Client: How does an antibody grip a surface where exposed aromatic and aliphatic side chains lie among charges of both signs? My target is a transport-associated domain protein from Planctomycetales, possibly just one domain of it.

Target sequence: MASSEAKDIPQQARTALSNSSIHALREVSVELTSEAIVLSGRVATFYHKQLAQEVVRTVLNDYPLVNSIHVEYADSH

Starting antibody Fv: VH: EVKLQESGPSLVKPSQTLSLTCSVTGDTLHVDDLSWIRQFPGNRLEYMGFVDYNGDTNYNPSLKSRISITRDTSKNQYYLDLNSVTTEDTAVYYCANENLSYWGQGTTVTVSS VL: DIELTQSPATLSVTPGNSVSISCRASQSLDFEFGASLLFWYQQKSHESPRLLIKYGSTLESGIPSRFSGSGSGTDFTLSINSVETEDLAVYFCQQTRNVLKTFGGGTKLEIK

The two are predicted to dock like this:
Amino acid sequence: MASSEAKDIPQQARTALSNSSIHALREVSVELTSEAIVLSGRVATFYHKQLAQEVVRTVLNDYPLVNSIHVEYADSH
Amino acid sequence: EVKLQESGPSLVKPSQTLSLTCSVTGDTLHVDDLSWIRQFPGNRLEYMGFVDYNGDTNYNPSLKSRISITRDTSKNQYYLDLNSVTTEDTAVYYCANENLSYWGQGTTVTVSS
Amino acid sequence: DIELTQSPATLSVTPGNSVSISCRASQSLDFEFGASLLFWYQQKSHESPRLLIKYGSTLESGIPSRFSGSGSGTDFTLSINSVETEDLAVYFCQQTRNVLKTFGGGTKLEIK
Repeated sequence: MASSEAKDIPQQARTALSNSSIHALREVSVELTSEAIVLSGRVATFYHKQLAQEVVRTVLNDYPLVNSIHVEYADSH
Repeated sequence: EVKLQESGPSLVKPSQTLSLTCSVTGDTLHVDDLSWIRQFPGNRLEYMGFVDYNGDTNYNPSLKSRISITRDTSKNQYYLDLNSVTTEDTAVYYCANENLSYWGQGTTVTVSS
Repeated sequence: DIELTQSPATLSVTPGNSVSISCRASQSLDFEFGASLLFWYQQKSHESPRLLIKYGSTLESGIPSRFSGSGSGTDFTLSINSVETEDLAVYFCQQTRNVLKTFGGGTKLEIK
């Protein structure tokens, strides 16, 4: 059954993350604000932070996205 | 529509610090991380690094000892500092969003005595 | 680092003919759901790069349909069908498989 994009947007993002072969992404949280999908949570590396947003973008191309995931091993000097 | 605009000096002397500003205006929802890229004479593009939504940075290892990327969230401005420049740092400098879909117009910096 | 090797370095074409530009990666760029973490850009003289193709084959909004991307793994192709004079530019591939993004060396398209 097809759903409208507005009604199911956060669920599409959650489903893509849960279906990813990358287990670290299953701990990423998704919220929808009036303006954007917001990714949040904690991952070990920038690599995983980047992959989370790319996973979501493959299913929700061009939807506004904010990646607020925290990286535990950031190179922040 | 988001607009990115680089600004800073066009001429820098060797051994000095190159300092540039990227100002972001318009629909800023499309710019959560900010990248710096430079283009050398002869067209070669080099990704320099980024600052993420949380203020954390990641730099090209070839530049890590000389580069600093920072931001002022209250002004929607992002800054590039590159220390100890040489003539090999002569390039066009761009800022861009995380997935490189929005680029500034570029600012040409010449390193020369 | 992931190296991207573009060929040819320069390509001359008569308007109306078609061309292909190759990008070869030193490592697989395969990603989830059939996508590749490979992107194509156009840069006209005195302009910044313009995104053309996302994820190996997805056309960016506002880009003419004569542009297309194909390939997977390590081998990718940008195709321009029925080249127009406005397509005079340098074309770059770019990968985001690693945190350190890298670009191909560019392919200059000249119009005869």

Consultant: It has to cover the greasy patches while giving nearby polar groups suitable partners. The structures and binding effects discussed here are all predictions, with no measurements behind them. H: and L: mark the antibody's heavy and light chains, and unprefixed residues belong to the target. Numbering is sequential along each chain. Each variant is compared with the parent sequence, meaning the best design so far.

Client: What about H:Y59F, L:F31Y and L:F33I? H:Tyr59 touches His77. In CDR-L1, L:Phe31 covers Leu51, Glu54, Val55 and Thr58, while L:Phe33 meets Ala16, Val55 and Val59.

Consultant: This variant is predicted to weaken binding, so the parent sequence stays. No reliable bound structure emerges, leaving the new contacts unknown. Reshaping two neighboring hydrophobic side chains may spoil their fit, but no single mutation can be blamed.

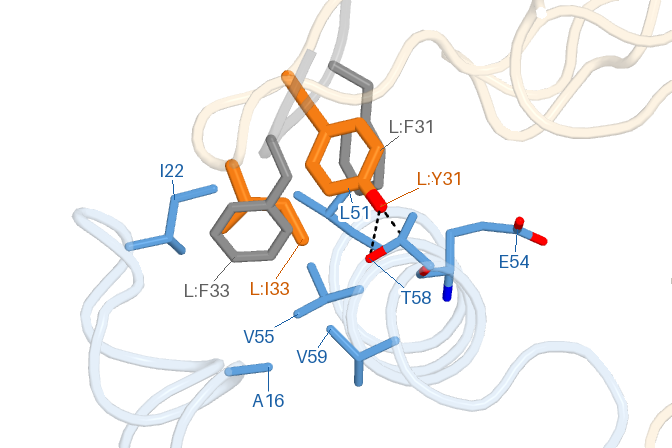
L:F31Y and L:F33I near Ala16, Leu51 and Val55, with old side chains gray, new ones orange and target residues blue. Dashes in these pictures mark polar contacts in a single prediction; only those that persist from model to model count as bonds in the text.

Client: And H:L29R, H:H30Y and H:E98D? H:Leu29 rests against Glu35 and H:His30 against Pro64. In CDR-H3, H:Glu98 hydrogen-bonds to Gln53 and pairs with Arg57, close to Glu54.

Consultant: Together they are predicted to strengthen binding, and all three carry forward. H:Arg29 hydrogen-bonds to the Glu35 backbone and joins H:Tyr30 against Pro64. H:Asp98 keeps the Arg57 salt bridge without approaching Glu54. The shorter acid may ease repulsion, though its contribution isn't isolated.

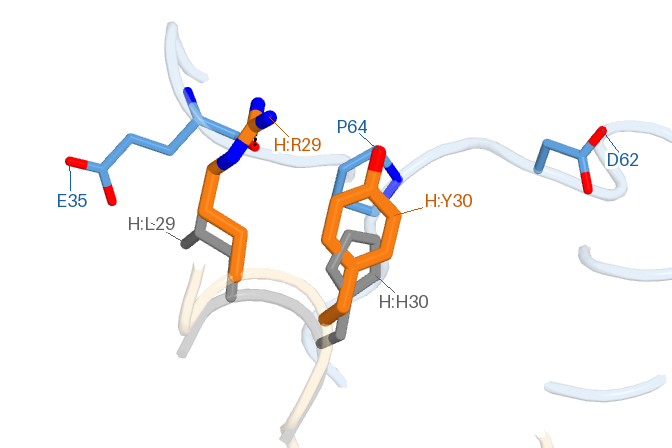
H:L29R and H:H30Y beside Glu35, Asp62 and Pro64.

Client: In CDR-L3, L:Asn98 hydrogen-bonds to Gln50 through its own backbone. What does L:N98A do?

Consultant: Predicted binding is essentially unchanged, and the mutation is left out. Alanine makes the same bond, which probably explains why the side chain is dispensable.

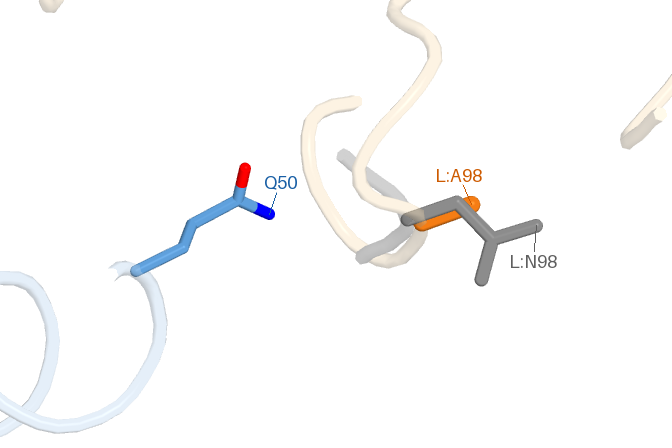
L:N98A next to Gln50.

Client: How about H:N54H with L:R97M? H:Asn54 bonds to the backbones of Ser68 and Ile69 and touches His70, while L:Arg97 hydrogen-bonds to Tyr47.

Consultant: The pair is predicted to leave binding about the same and isn't kept. H:His54 retains the Ser68 bond and lies against Ser68 and His70, but L:Met97 only grazes Tyr47 and Gln50. Added packing may offset the lost hydrogen bonds.

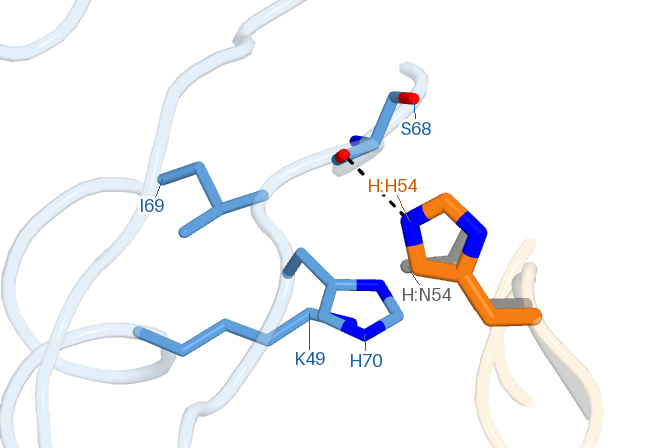
H:N54H near Ser68, Ile69 and His70.

Client: What happens with L:F31H and L:T58K? L:Phe31 covers Leu51, Glu54, Val55 and Thr58, whereas L:Thr58 in CDR-L2 has no stable target contact.

Consultant: They are predicted to strengthen binding, giving a new parent sequence. L:His31 sits against Glu54 and hydrogen-bonds to the target's Thr58, while L:Lys58 reaches Asn61 with another hydrogen bond. Both plausibly suit the polar groups along this helix and just beyond it, and either could account for the gain.

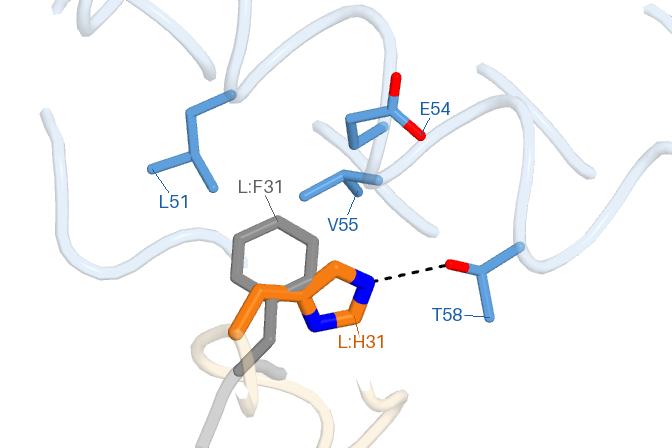
L:F31H against Leu51, Glu54, Val55 and Thr58.

Client: Consider H:D52G, H:Y53L and L:Y55K. H:Asp52 touches Phe46 and pairs with Lys49, H:Tyr53 lies over Val66 and Ser68, and L:Tyr55 hydrogen-bonds to Glu54.

Consultant: This combination is predicted to weaken binding sharply and is dropped. The antibody can't be placed with confidence, so there are no new contacts to interpret. Removing a salt-bridging acid and two aromatic rings may take away too much at once.

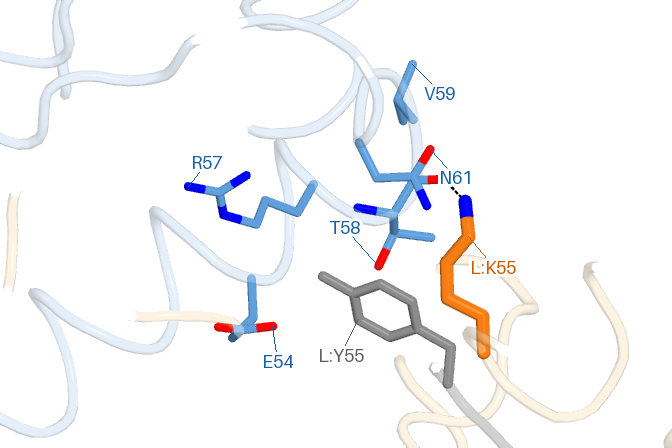
L:Y55K near Glu54, Arg57 and Thr58.

Client: And L:F33L alone? L:Phe33 now meets Ala16, Asn19 and Val55.

Consultant: Little change in binding is predicted, so phenylalanine stays. Leucine still reaches Ala16 and Val55, suggesting that this patch accepts hydrophobic bulk without needing a ring.

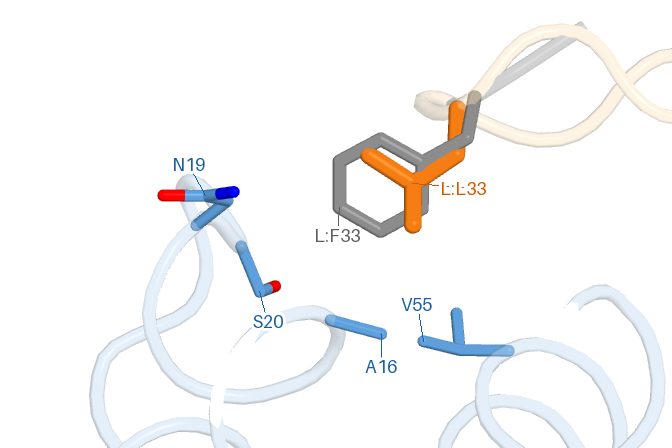
L:F33L among Ala16, Asn19, Ser20 and Val55.

Client: What does L:N98A do in this parent sequence, where L:Asn98 only brushes Tyr47 and Gln50?

Consultant: Again it is predicted to make no real difference and isn't adopted. Alanine just skims Gln50, and there seems to be little side-chain interaction to lose.

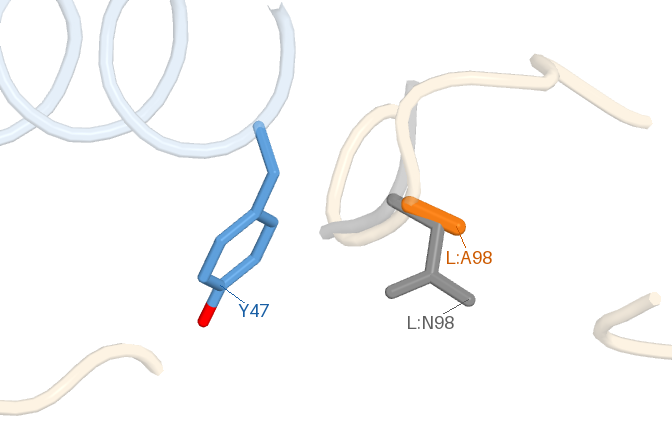
L:N98A near Tyr47.

Client: In CDR-H1, H:Asp32 contacts Val66 and Asn67, hydrogen-bonding to the latter's backbone. How does H:D32N fare?

Consultant: This mutation alone is predicted to strengthen binding, and it enters the parent sequence. H:Asn32 bonds to the Leu65 backbone instead. Nearby, H:Tyr30 gains a bond to the Asp62 backbone, although H:Arg29 loses its bond to Glu35. A neutral amide can both donate and accept hydrogen bonds, which probably suits this strand better than a carboxylate does.

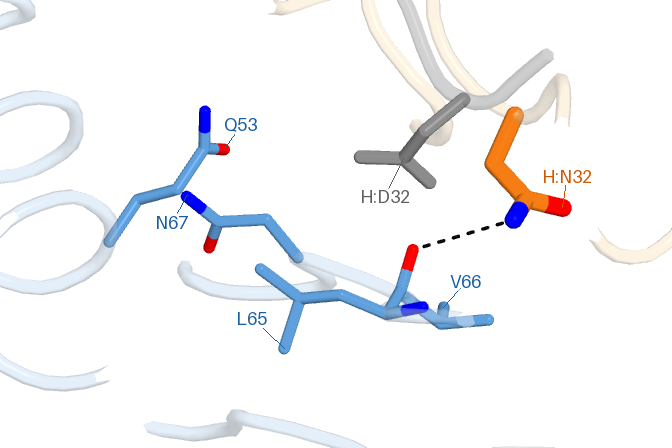
H:D32N alongside Leu65, Val66 and Asn67.

Client: What of H:D33N, H:F50M and L:F33Y? H:Asp33 hardly reaches Gln53, H:Phe50 rests on Phe46, and L:Phe33 touches Ser20 and Val55.

Consultant: They are predicted to weaken binding greatly, and none is retained. H:Asn33 remains marginal, while neither H:Met50 nor H:Asp56 holds contact with Phe46. L:Tyr33 leaves Val55 for Asn19 and bonds to the Ser20 backbone. Uncovering either hydrophobic patch could explain the loss.

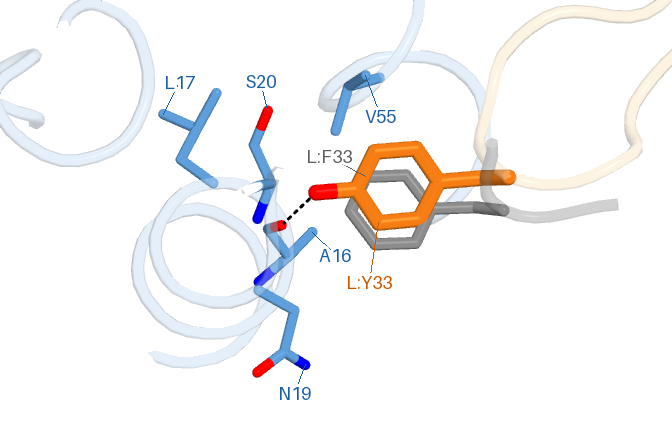
L:F33Y near Asn19, Ser20 and Val55.

Client: Suppose H:F50D comes with L:A35L. H:Phe50 sits on Phe46, and L:Ala35 lightly touches Thr58.

Consultant: Binding is predicted to weaken severely, so the parent sequence stands. L:Leu35 fits against Thr58, but H:Asp50 finds no lasting partner, and H:Asp56 again loses Phe46. Both replacements of H:Phe50 point toward a need for its ring, though each comes with other mutations.

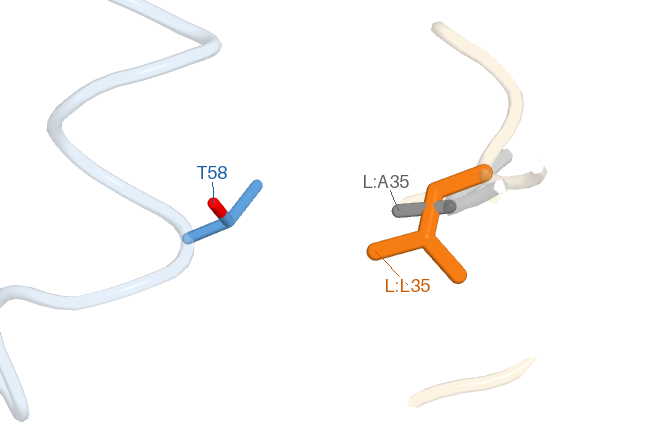
L:A35L beside Thr58.

Client: What about H:D52E, H:D98T and L:N98R? H:Asp52 pairs with Lys49, H:Asp98 engages Gln53 and Arg57, and the L:Asn98 backbone bonds to Gln50.

Consultant: The set is predicted to weaken binding substantially and is discarded. H:Glu52 preserves its salt bridge, but H:Thr98 disengages and L:Arg98 only skirts Tyr47 and Gln50. H:Phe50 also comes off Phe46. Losing the charge partner for Arg57 is one likely contributor.

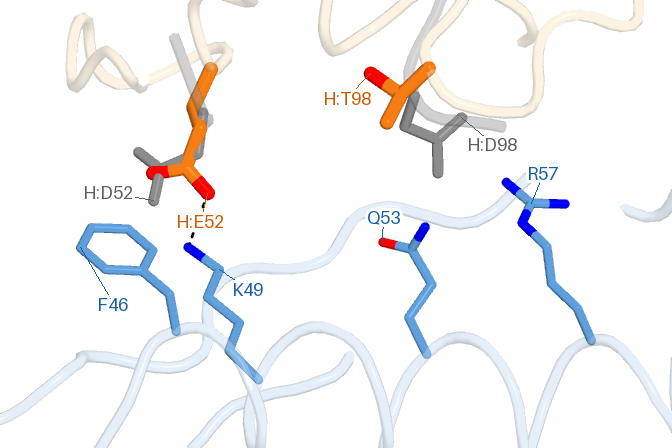
H:D52E and H:D98T with Phe46, Lys49, Gln53 and Arg57.

Client: And H:N58D, H:D98E and L:K101M? H:Asn58 borders Phe46, H:Asp98 holds Gln53 and Arg57, and L:Lys101 scarcely meets Gln50.

Consultant: These are predicted to weaken binding by a wide margin, leaving the parent sequence in place. H:Asp58 still touches Phe46, L:Met101 stays peripheral, and H:Glu98 keeps Arg57 but loses the Gln53 bond. The longer acid may fit less well, or extra negative charge beside Phe46 may be costly.

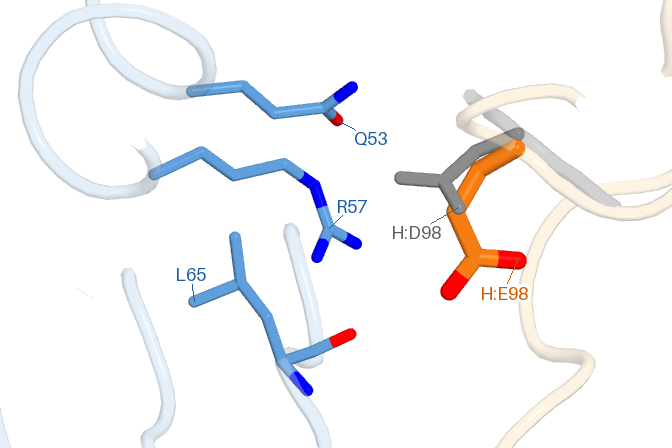
H:D98E near Gln53, Arg57 and Leu65.

Client: How do H:Y53F and L:Y55L compare? H:Tyr53 covers Val66 and Ser68, while L:Tyr55 bonds to Glu54 and leans on Arg57 and Thr58.

Consultant: Predicted binding weakens steeply, so both tyrosines stay. H:Phe53 keeps the same partners, whereas L:Leu55 loses the hydrogen bond and makes only glancing contact. That makes the light-chain mutation the likelier cause, without proving it.

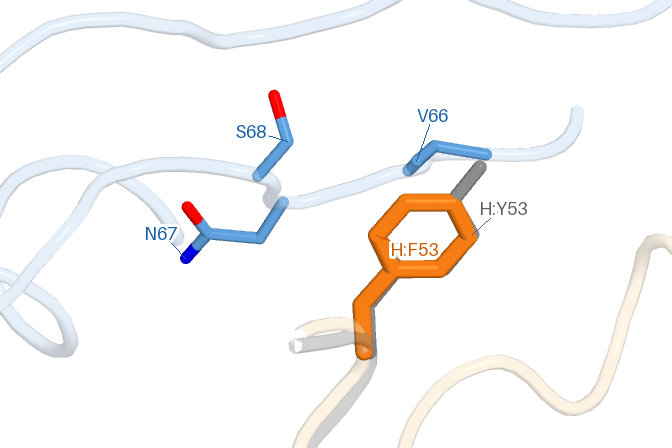
H:Y53F over Val66, Asn67 and Ser68.

Client: What follows from H:N99S, H:S101K and L:N98A? H:Asn99 touches Arg57, H:Ser101 has no consistent partner, and L:Asn98 makes its backbone bond to Gln50.

Consultant: Binding is predicted to hold roughly level, and the variant is set aside. H:Ser99 and L:Ala98 preserve the old contacts, and H:Lys101 adds a salt bridge to Asp62. That pairing may barely repay the cost of displacing water from both charges.

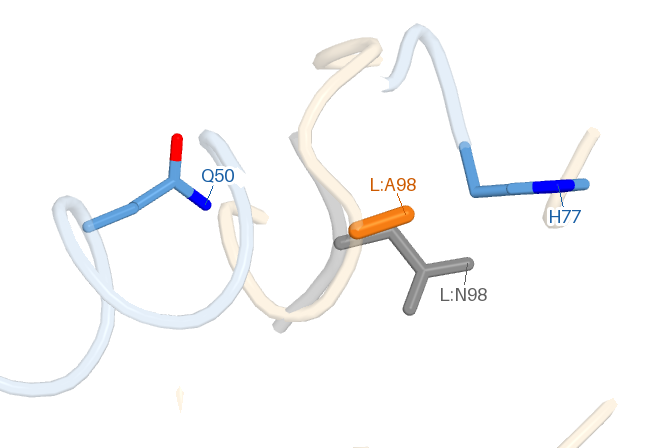
L:N98A with Gln50 and His77.

Client: H:Thr57 in CDR-H2 makes only faint contact with Phe46. What about H:T57Q?

Consultant: It is predicted to have little effect on binding, so threonine remains. Glutamine is just as loosely associated with Phe46, suggesting that this position contributes little.

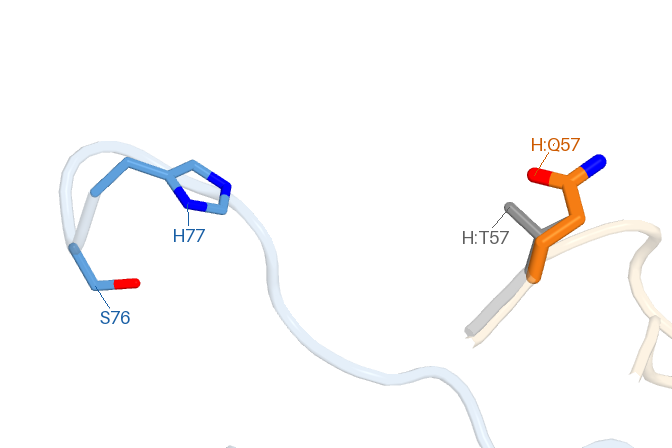
H:T57Q near Ser76 and His77.

Client: And L:H31F, L:T96S and L:N98A? L:His31 now touches Leu51. L:Thr96 lies against Gln50 and Glu54, and both it and L:Asn98 bond to Gln50 through their backbones.

Consultant: The prediction is for similar binding, so the parent sequence is retained. Both backbone bonds survive, and L:Phe31 spreads across Leu51, Glu54, Val55 and Thr58. That wider coverage may balance the packing lost with L:Ser96 and a lost bond between L:Glu32 and Ser21.

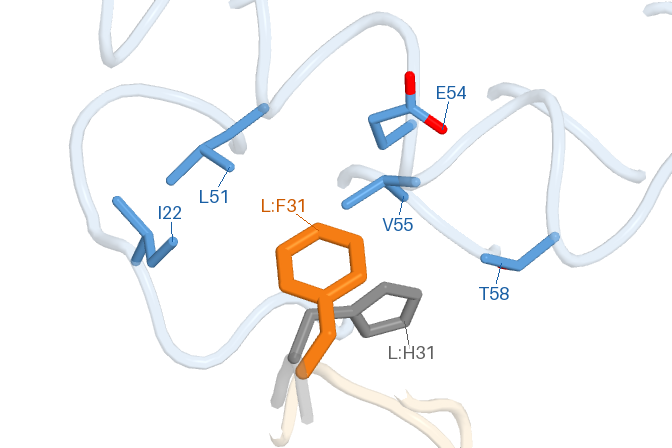
L:H31F facing Leu51, Glu54, Val55 and Thr58.

Client: Which design is best overall?

Consultant: The one carrying H:L29R, H:H30Y, H:D32N, H:E98D, L:F31H and L:T58K. Together these are predicted to strengthen binding greatly over the start, with a confidently modelled interface.

Final Fv: VH: EVKLQESGPSLVKPSQTLSLTCSVTGDTRYVNDLSWIRQFPGNRLEYMGFVDYNGDTNYNPSLKSRISITRDTSKNQYYLDLNSVTTEDTAVYYCANDNLSYWGQGTTVTVSS VL: DIELTQSPATLSVTPGNSVSISCRASQSLDHEFGASLLFWYQQKSHESPRLLIKYGSKLESGIPSRFSGSGSGTDFTLSINSVETEDLAVYFCQQTRNVLKTFGGGTKLEIK

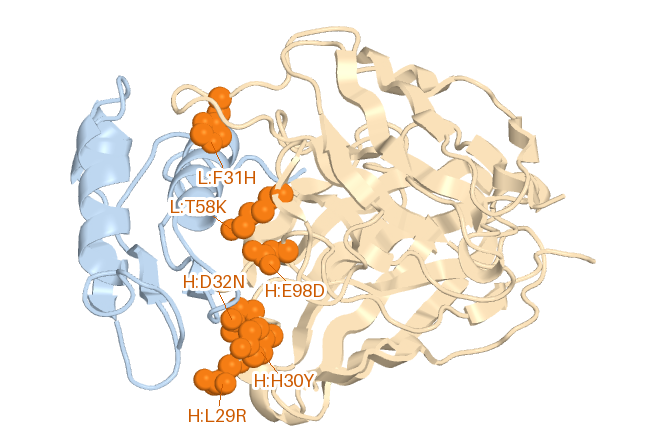
The final complex, with the target pale blue, the binder pale orange and side chains that differ from the start as orange spheres.

Client: So what does this target want from a binder?

Consultant: The predictions favor aromatic cover at several places: H:Phe50 on Phe46, H:Tyr53 over Val66 and Ser68, and L:Tyr55 along the helix, where its hydroxyl meets Glu54. They also favor acids opposite the basic residues, with H:Asp52 at Lys49 and the short H:Asp98 at Arg57.

The clearest single lesson is the neutral amide of H:Asn32 against the strand backbone, with H:Arg29 and H:Tyr30 covering Pro64 nearby. Beside Val55, light position 33 accepts phenylalanine or leucine. Histidine and phenylalanine both appear workable at light position 31, and the L:Lys58 bond to Asn61 comes and goes between models. CDR-L3 holds Gln50 largely through its backbone, so small side chains can serve there.

The predictions argue against stripping those aromatic contacts, or removing or lengthening the acid facing Arg57, although these warnings come from combined mutations. An extra contact at the edge is not expected to make up for such losses.